Researcher: An exposed β-strand offers backbone hydrogen bonds, but the side chains around it mix greasy and charged groups. How does a minibinder accommodate both on the preprotein translocase subunit SecB from Verrucomicrobiota?

The target: MTPSPLQLERHFFSKVQIDAGPANKPGVANALLCEMEIGQAVEEPKRFQVVLRLKLQSPPDNTASYTGEIHAVGLFKVVNGWPEERIGDLVEANGAAFLYGCIREMVLNVTSRGPWPAVTLGAVTFVQPKTKPANSASAALLPQEAGKS

The starting binder: QDALERFVRALAESADAEGAALWIEEDDGELKLRAVYSLPESLLELAEELVRELRESSPDRSGRRDDFRWRRRIMVYPVRNDQ

Modeller: The structures and binding effects here are model predictions, and experiments might show something different. Binder residues 67 to 79 pair with the target backbone from V42 to N30, while the binder's second helix covers target L33, K55 and Q57. Each variant is compared with the working design, the best so far.

Researcher: What does D60F/W70Y do?

Modeller: The modelled interface deteriorates. Binder D60, in a loop, has no steady contact, but W70 on the pairing strand lies across target E37, I38, G39, Q49 and V51. Tyrosine may cover that patch less well, though the variant has no reliable pose and either substitution could be responsible.

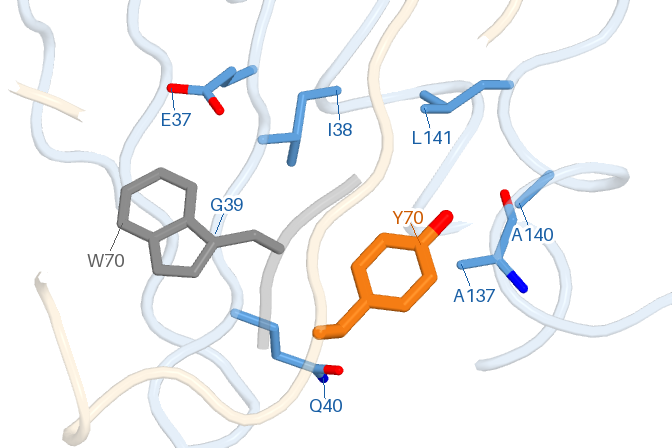
W70Y overlaid on the earlier pose near target E37, I38 and G39, with the old side chain gray, the new orange and target residues blue. Here and below, any dashes link polar atoms that lie close in one sampled model; the description keeps to bonds found in a majority of the models.

Researcher: And D27P/R61S/W70F?

Modeller: Again the modelled interface deteriorates, with no dependable placement. The variant shrinks W70, removes R61's salt bridge to target E37 and puts proline in a noncontacting loop. Their effects cannot be separated.

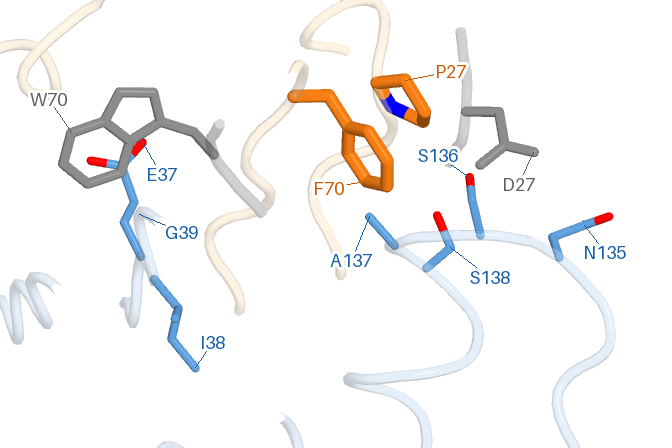
W70F and D27P overlaid on the earlier pose, with target E37, I38 and G39.

Researcher: What about Q1H/L46Y/R73F?

Modeller: The modelled interface holds level, so the starting binder stays. Y46 trades target Q57 for A31 and S58 through P60, F73 loses the salt bridge to target E92, and position 1 remains free. Gains and losses may cancel.

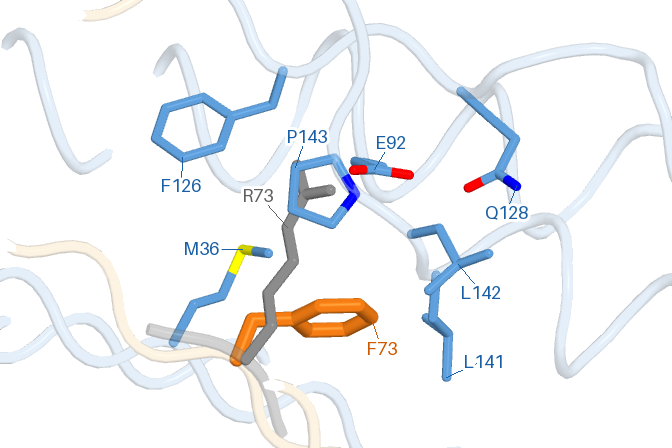
R73F with target M36, E92 and F126.

Researcher: How does A3M/S58V/R73M fare?

Modeller: The modelled interface improves, and this becomes the working design. M73 gives up the bridge to target E92 but keeps its hold on target M36 and reaches Q128. Flexible, nonpolar methionine may suit that spot, although M3 and V58, which lack steady contacts, could help indirectly.

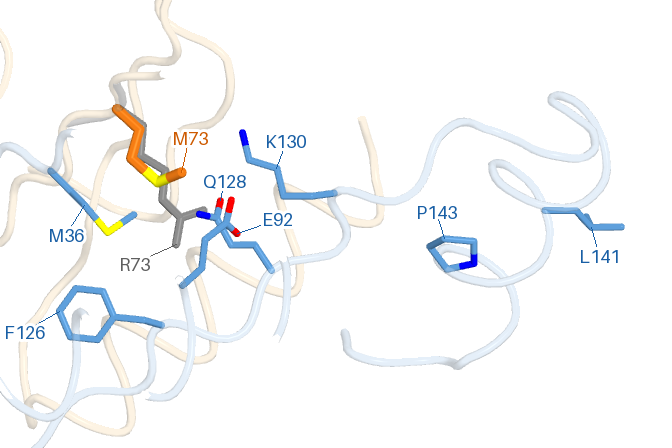
R73M with target M36, E92 and Q128.

Researcher: What happens with E53Y?

Modeller: The modelled interface deteriorates sharply, leaving no credible pose. Binder E53, on the second helix, bridges to target K55 in the starting design but has no steady partner in the working one, so its contacts do not explain the loss.

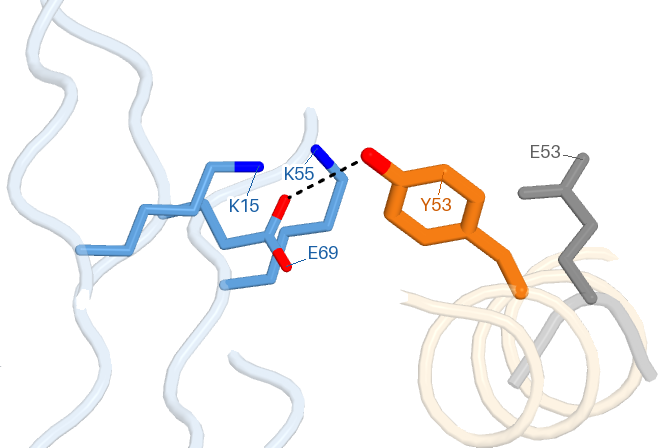
E53Y with target K15, K55 and E69.

Researcher: And D60Y?

Modeller: The modelled interface improves greatly, and Y60 is kept. In the working design, D60 hydrogen-bonds to target S14 and H71 and pairs with target R53. Tyrosine instead rests against target F12 and S14, while binder L54 and S57 gain hydrogen bonds to target R53, and binder E53 regains its bridge. Aromatic packing probably suits this patch, and may free the arginine for other partners.

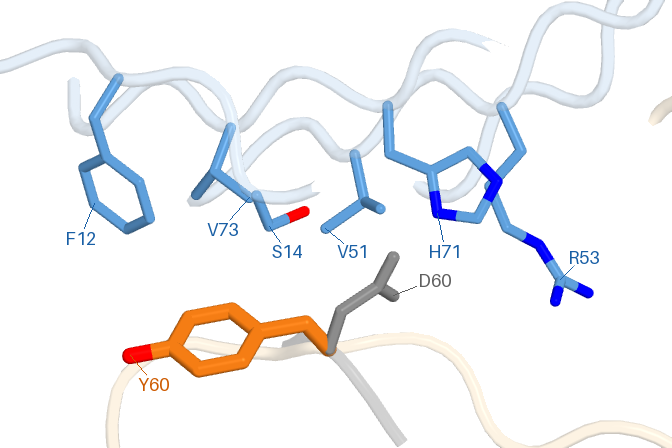
D60Y with target F12, S14, R53 and H71.

Researcher: What comes of A10M/R69W?

Modeller: The modelled interface deteriorates markedly. W69 retains the backbone bond to target Q40 and adds packing on V42, but the binder shifts, and its second helix loses contacts with target K55 and Q57. Either the bulky ring or M10, which has no steady target contact, might drive that shift.

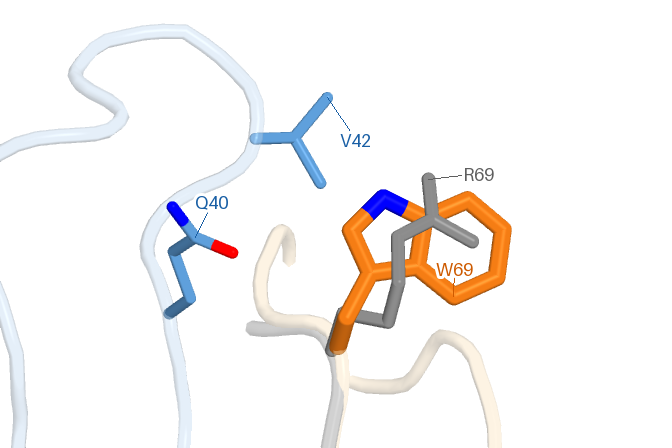
R69W with target Q40 and V42.

Researcher: How about D82P?

Modeller: It improves the modelled interface and joins the working design. D82, in the binder's tail, only grazes target P117. Proline packs against target P117 and V119 and gains a backbone hydrogen bond to N24. A rigid, nonpolar ring plausibly fits there better than a carboxylate.

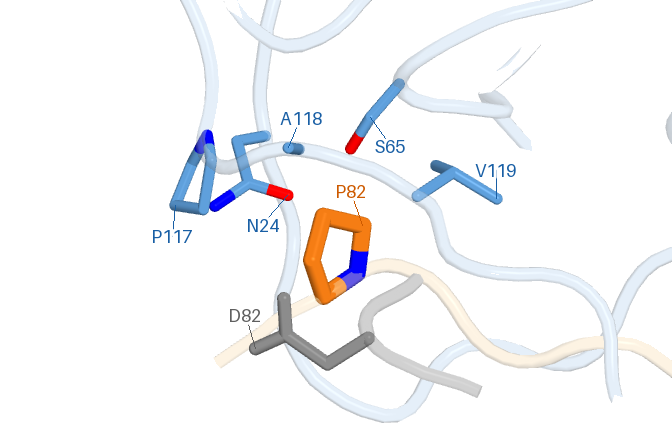
D82P with target N24, P117 and V119.

Researcher: What does L43I/G63L/R71K give?

Modeller: A large deterioration of the modelled interface. I43 adds target A31 and L63 reaches target Q49, but K71 lacks arginine's salt bridge to target E92. Losing that bridge or the loop glycine's flexibility may outweigh the added packing.

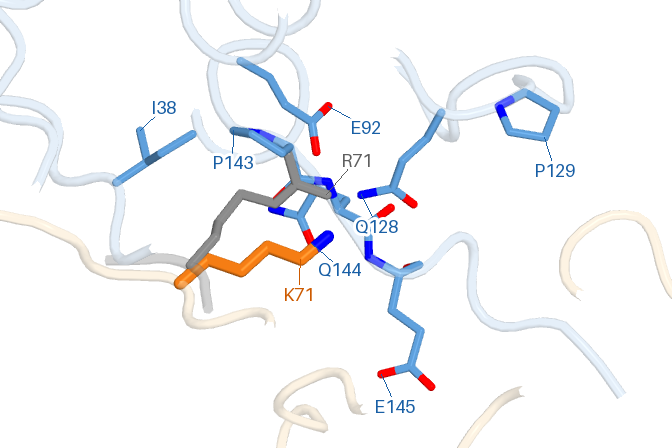
R71K with target I38 and E92.

Researcher: And P59V?

Modeller: The modelled interface deteriorates steeply. Both side chains lie against target R53, so the contacts offer no explanation. Proline may hold the loop in a shape that presents neighbouring Y60.

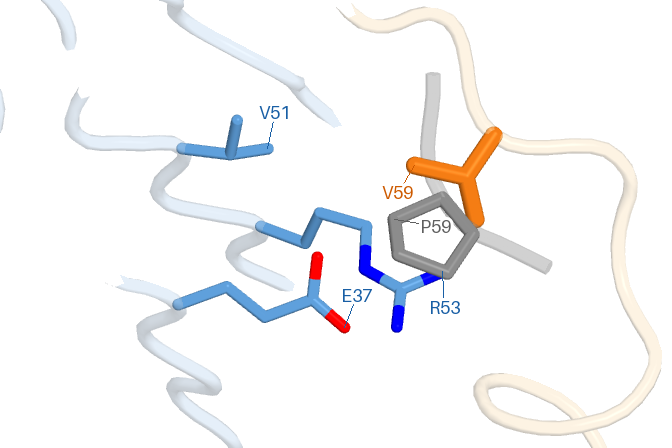
P59V with target E37, V51 and R53.

Researcher: What about L4F/L43I?

Modeller: The modelled interface improves, and both are carried forward. On the second helix, L43 meets target A29, N30 and P59, whereas branched I43 sits on N30 and A31. F4 loses leucine's faint touch on target P129. Neither earns sole credit, but I43 now seems an unlikely cause of the L43I/G63L/R71K result.

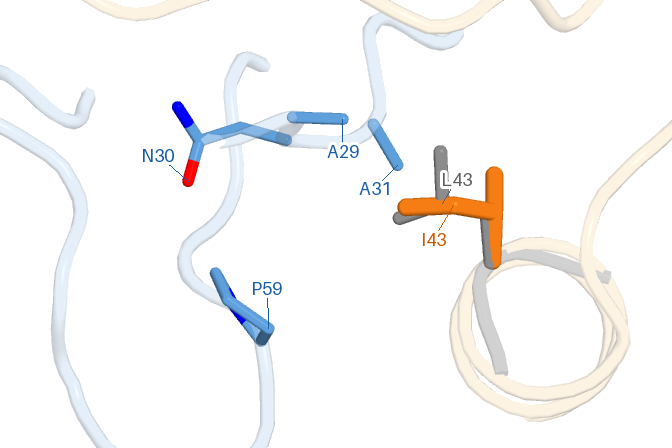
L43I with target A29, N30, A31 and P59.

Researcher: How does Q83S compare?

Modeller: The modelled interface is essentially unchanged, so Q83 stays. Either terminal residue merely brushes target P26 and P117, which suggests little depends on this side chain.

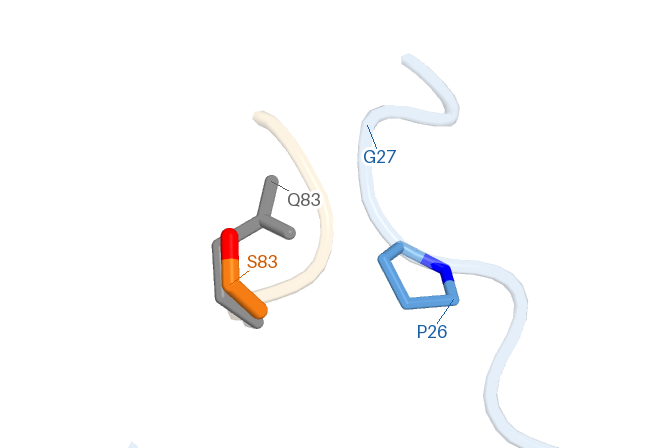
Q83S with target P26 and G27.

Researcher: And F4Y/A10L/W70R?

Modeller: The modelled interface deteriorates severely, with no reliable docking. Positions 4 and 10 have no steady contacts beforehand, so suspicion falls on swapping W70's broad ring over target G39 and V51 for a flexible, charged chain. Disruption of the first helix remains possible.

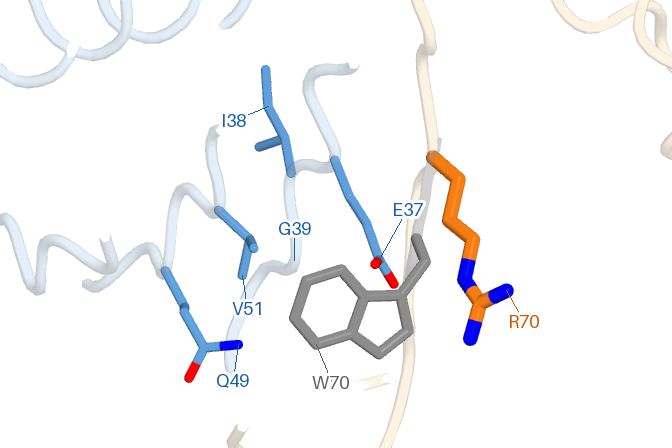
W70R with target E37, G39, Q49 and V51.

Researcher: What happens with R69P/R71K/I74T?

Modeller: The modelled interface deteriorates heavily, and the pose becomes uncertain. R69 and R71 pair with the backbone of target Q40 and I38, while I74 covers target L33 and E35. Proline lacks the amide hydrogen used in strand pairing, and threonine offers less nonpolar surface, so both are plausible contributors.

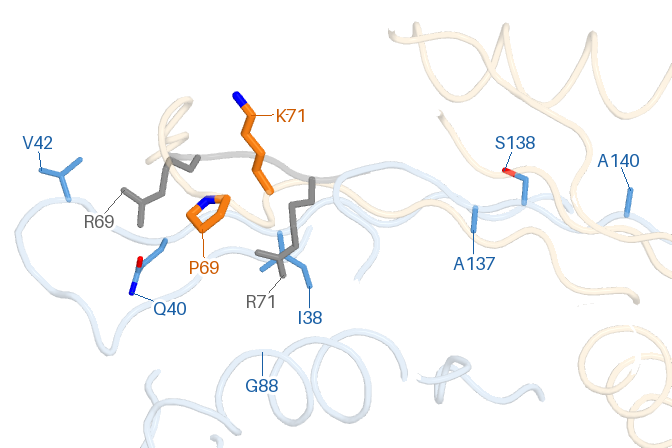
R71K and R69P with target I38, Q40 and V42.

Researcher: What about S14N/A15S/R61L?

Modeller: Here the modelled interface deteriorates greatly. Binder positions 14 and 15 only skim the target before and after. L61 forfeits the salt bridge to target E37, perhaps the main cost, although binder R65 picks up that partner.

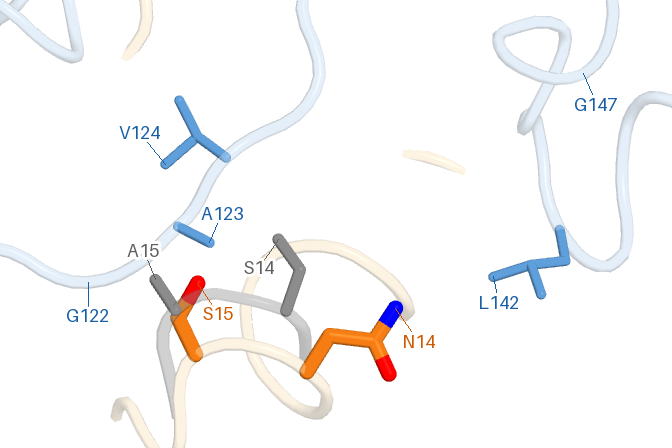
S14N and A15S with target A123, V124 and L142.

Researcher: And E13L?

Modeller: The modelled interface stays about level, and E13 remains. Neither side chain steadily engages the target from the first helix. New contacts nearby, including binder F4 on target P129 and T131, bring no evident benefit.

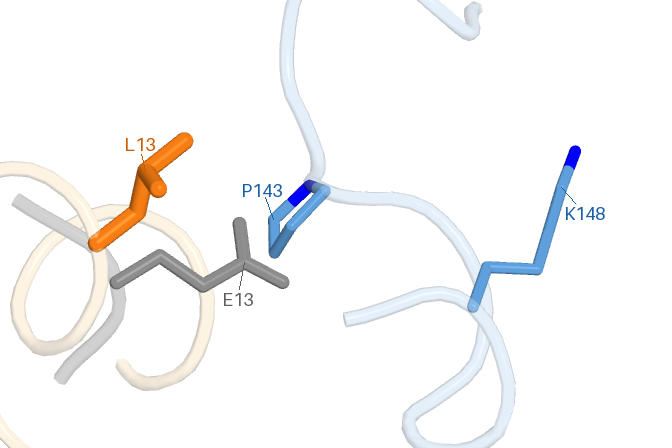
E13L with target P143 and K148.

Researcher: What does R69K do?

Modeller: It leaves the modelled interface much as it is and is not adopted. The bond to target Q40 comes from the backbone, which lysine presumably supplies equally well.

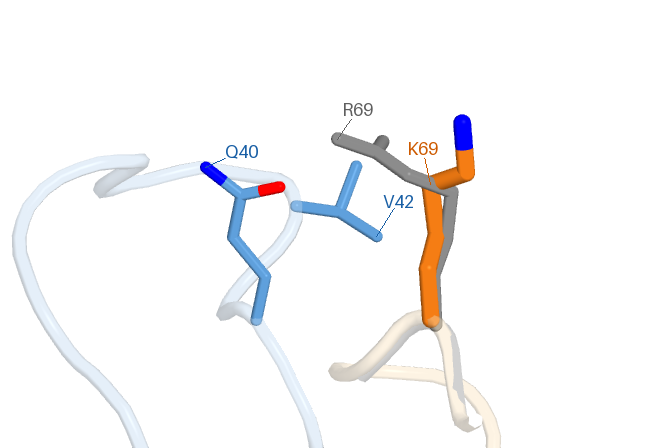
R69K with target Q40 and V42.

Researcher: How does S57R/S62L/M73L fare?

Modeller: The modelled interface shows no real change, so none is kept. L62 adds packing on target F12, and L73 preserves the contacts with target M36. R57, however, loses serine's hydrogen bond to target R53 and brings positive charge near target K55, possibly offsetting the gain.

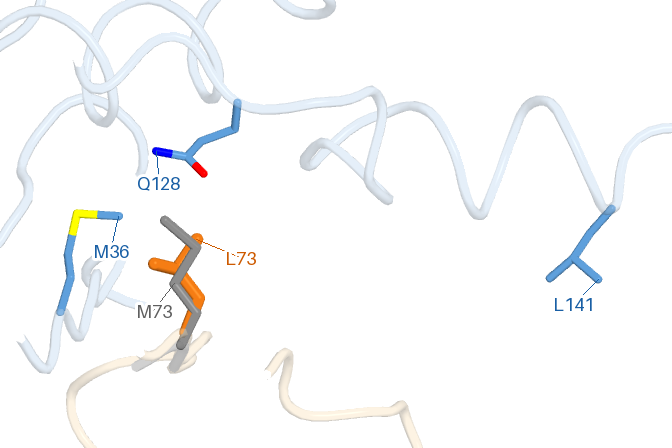
M73L with target M36, Q128 and L141.

Researcher: Which design comes out best overall?

Modeller: The one carrying A3M/L4F/L43I/S58V/D60Y/R73M/D82P, whose modelled interface is confidently placed and greatly improved over the start.

Its sequence: QDMFERFVRALAESADAEGAALWIEEDDGELKLRAVYSLPESILELAEELVRELRESVPYRSGRRDDFRWRRMIMVYPVRNPQ

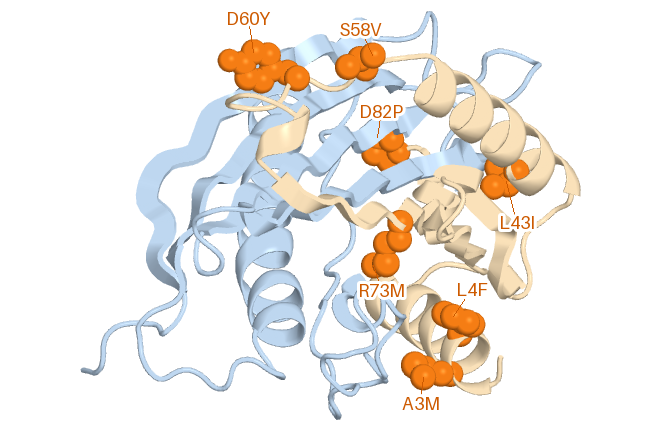
The final complex, with the target pale blue, the binder pale orange and side chains that differ from the start as orange spheres.

Researcher: So what does this target want from a binder?

Modeller: The predictions favor a long strand paired with target N30 to V42, carrying tryptophan at 70 and nonpolar side chains at 73 to 76. Beside it, aliphatic helix residues at 43, 46, 50 and 54 cover the surface around target A31 and L33. The clearest single gains are tyrosine at 60, against target F12, and proline at 82, against target P117 and V119.

They also favor keeping binder P59, along with E53 and R61 opposite target K55 and E37. Binder positions 13 and 83 tolerate the substitutions tried, and 69 accepts lysine. Tyrosine at 53 and valine at 59 are best avoided. So, on the less direct evidence of combined substitutions, are replacing W70, putting proline or tryptophan at 69, and giving up G63 or R71.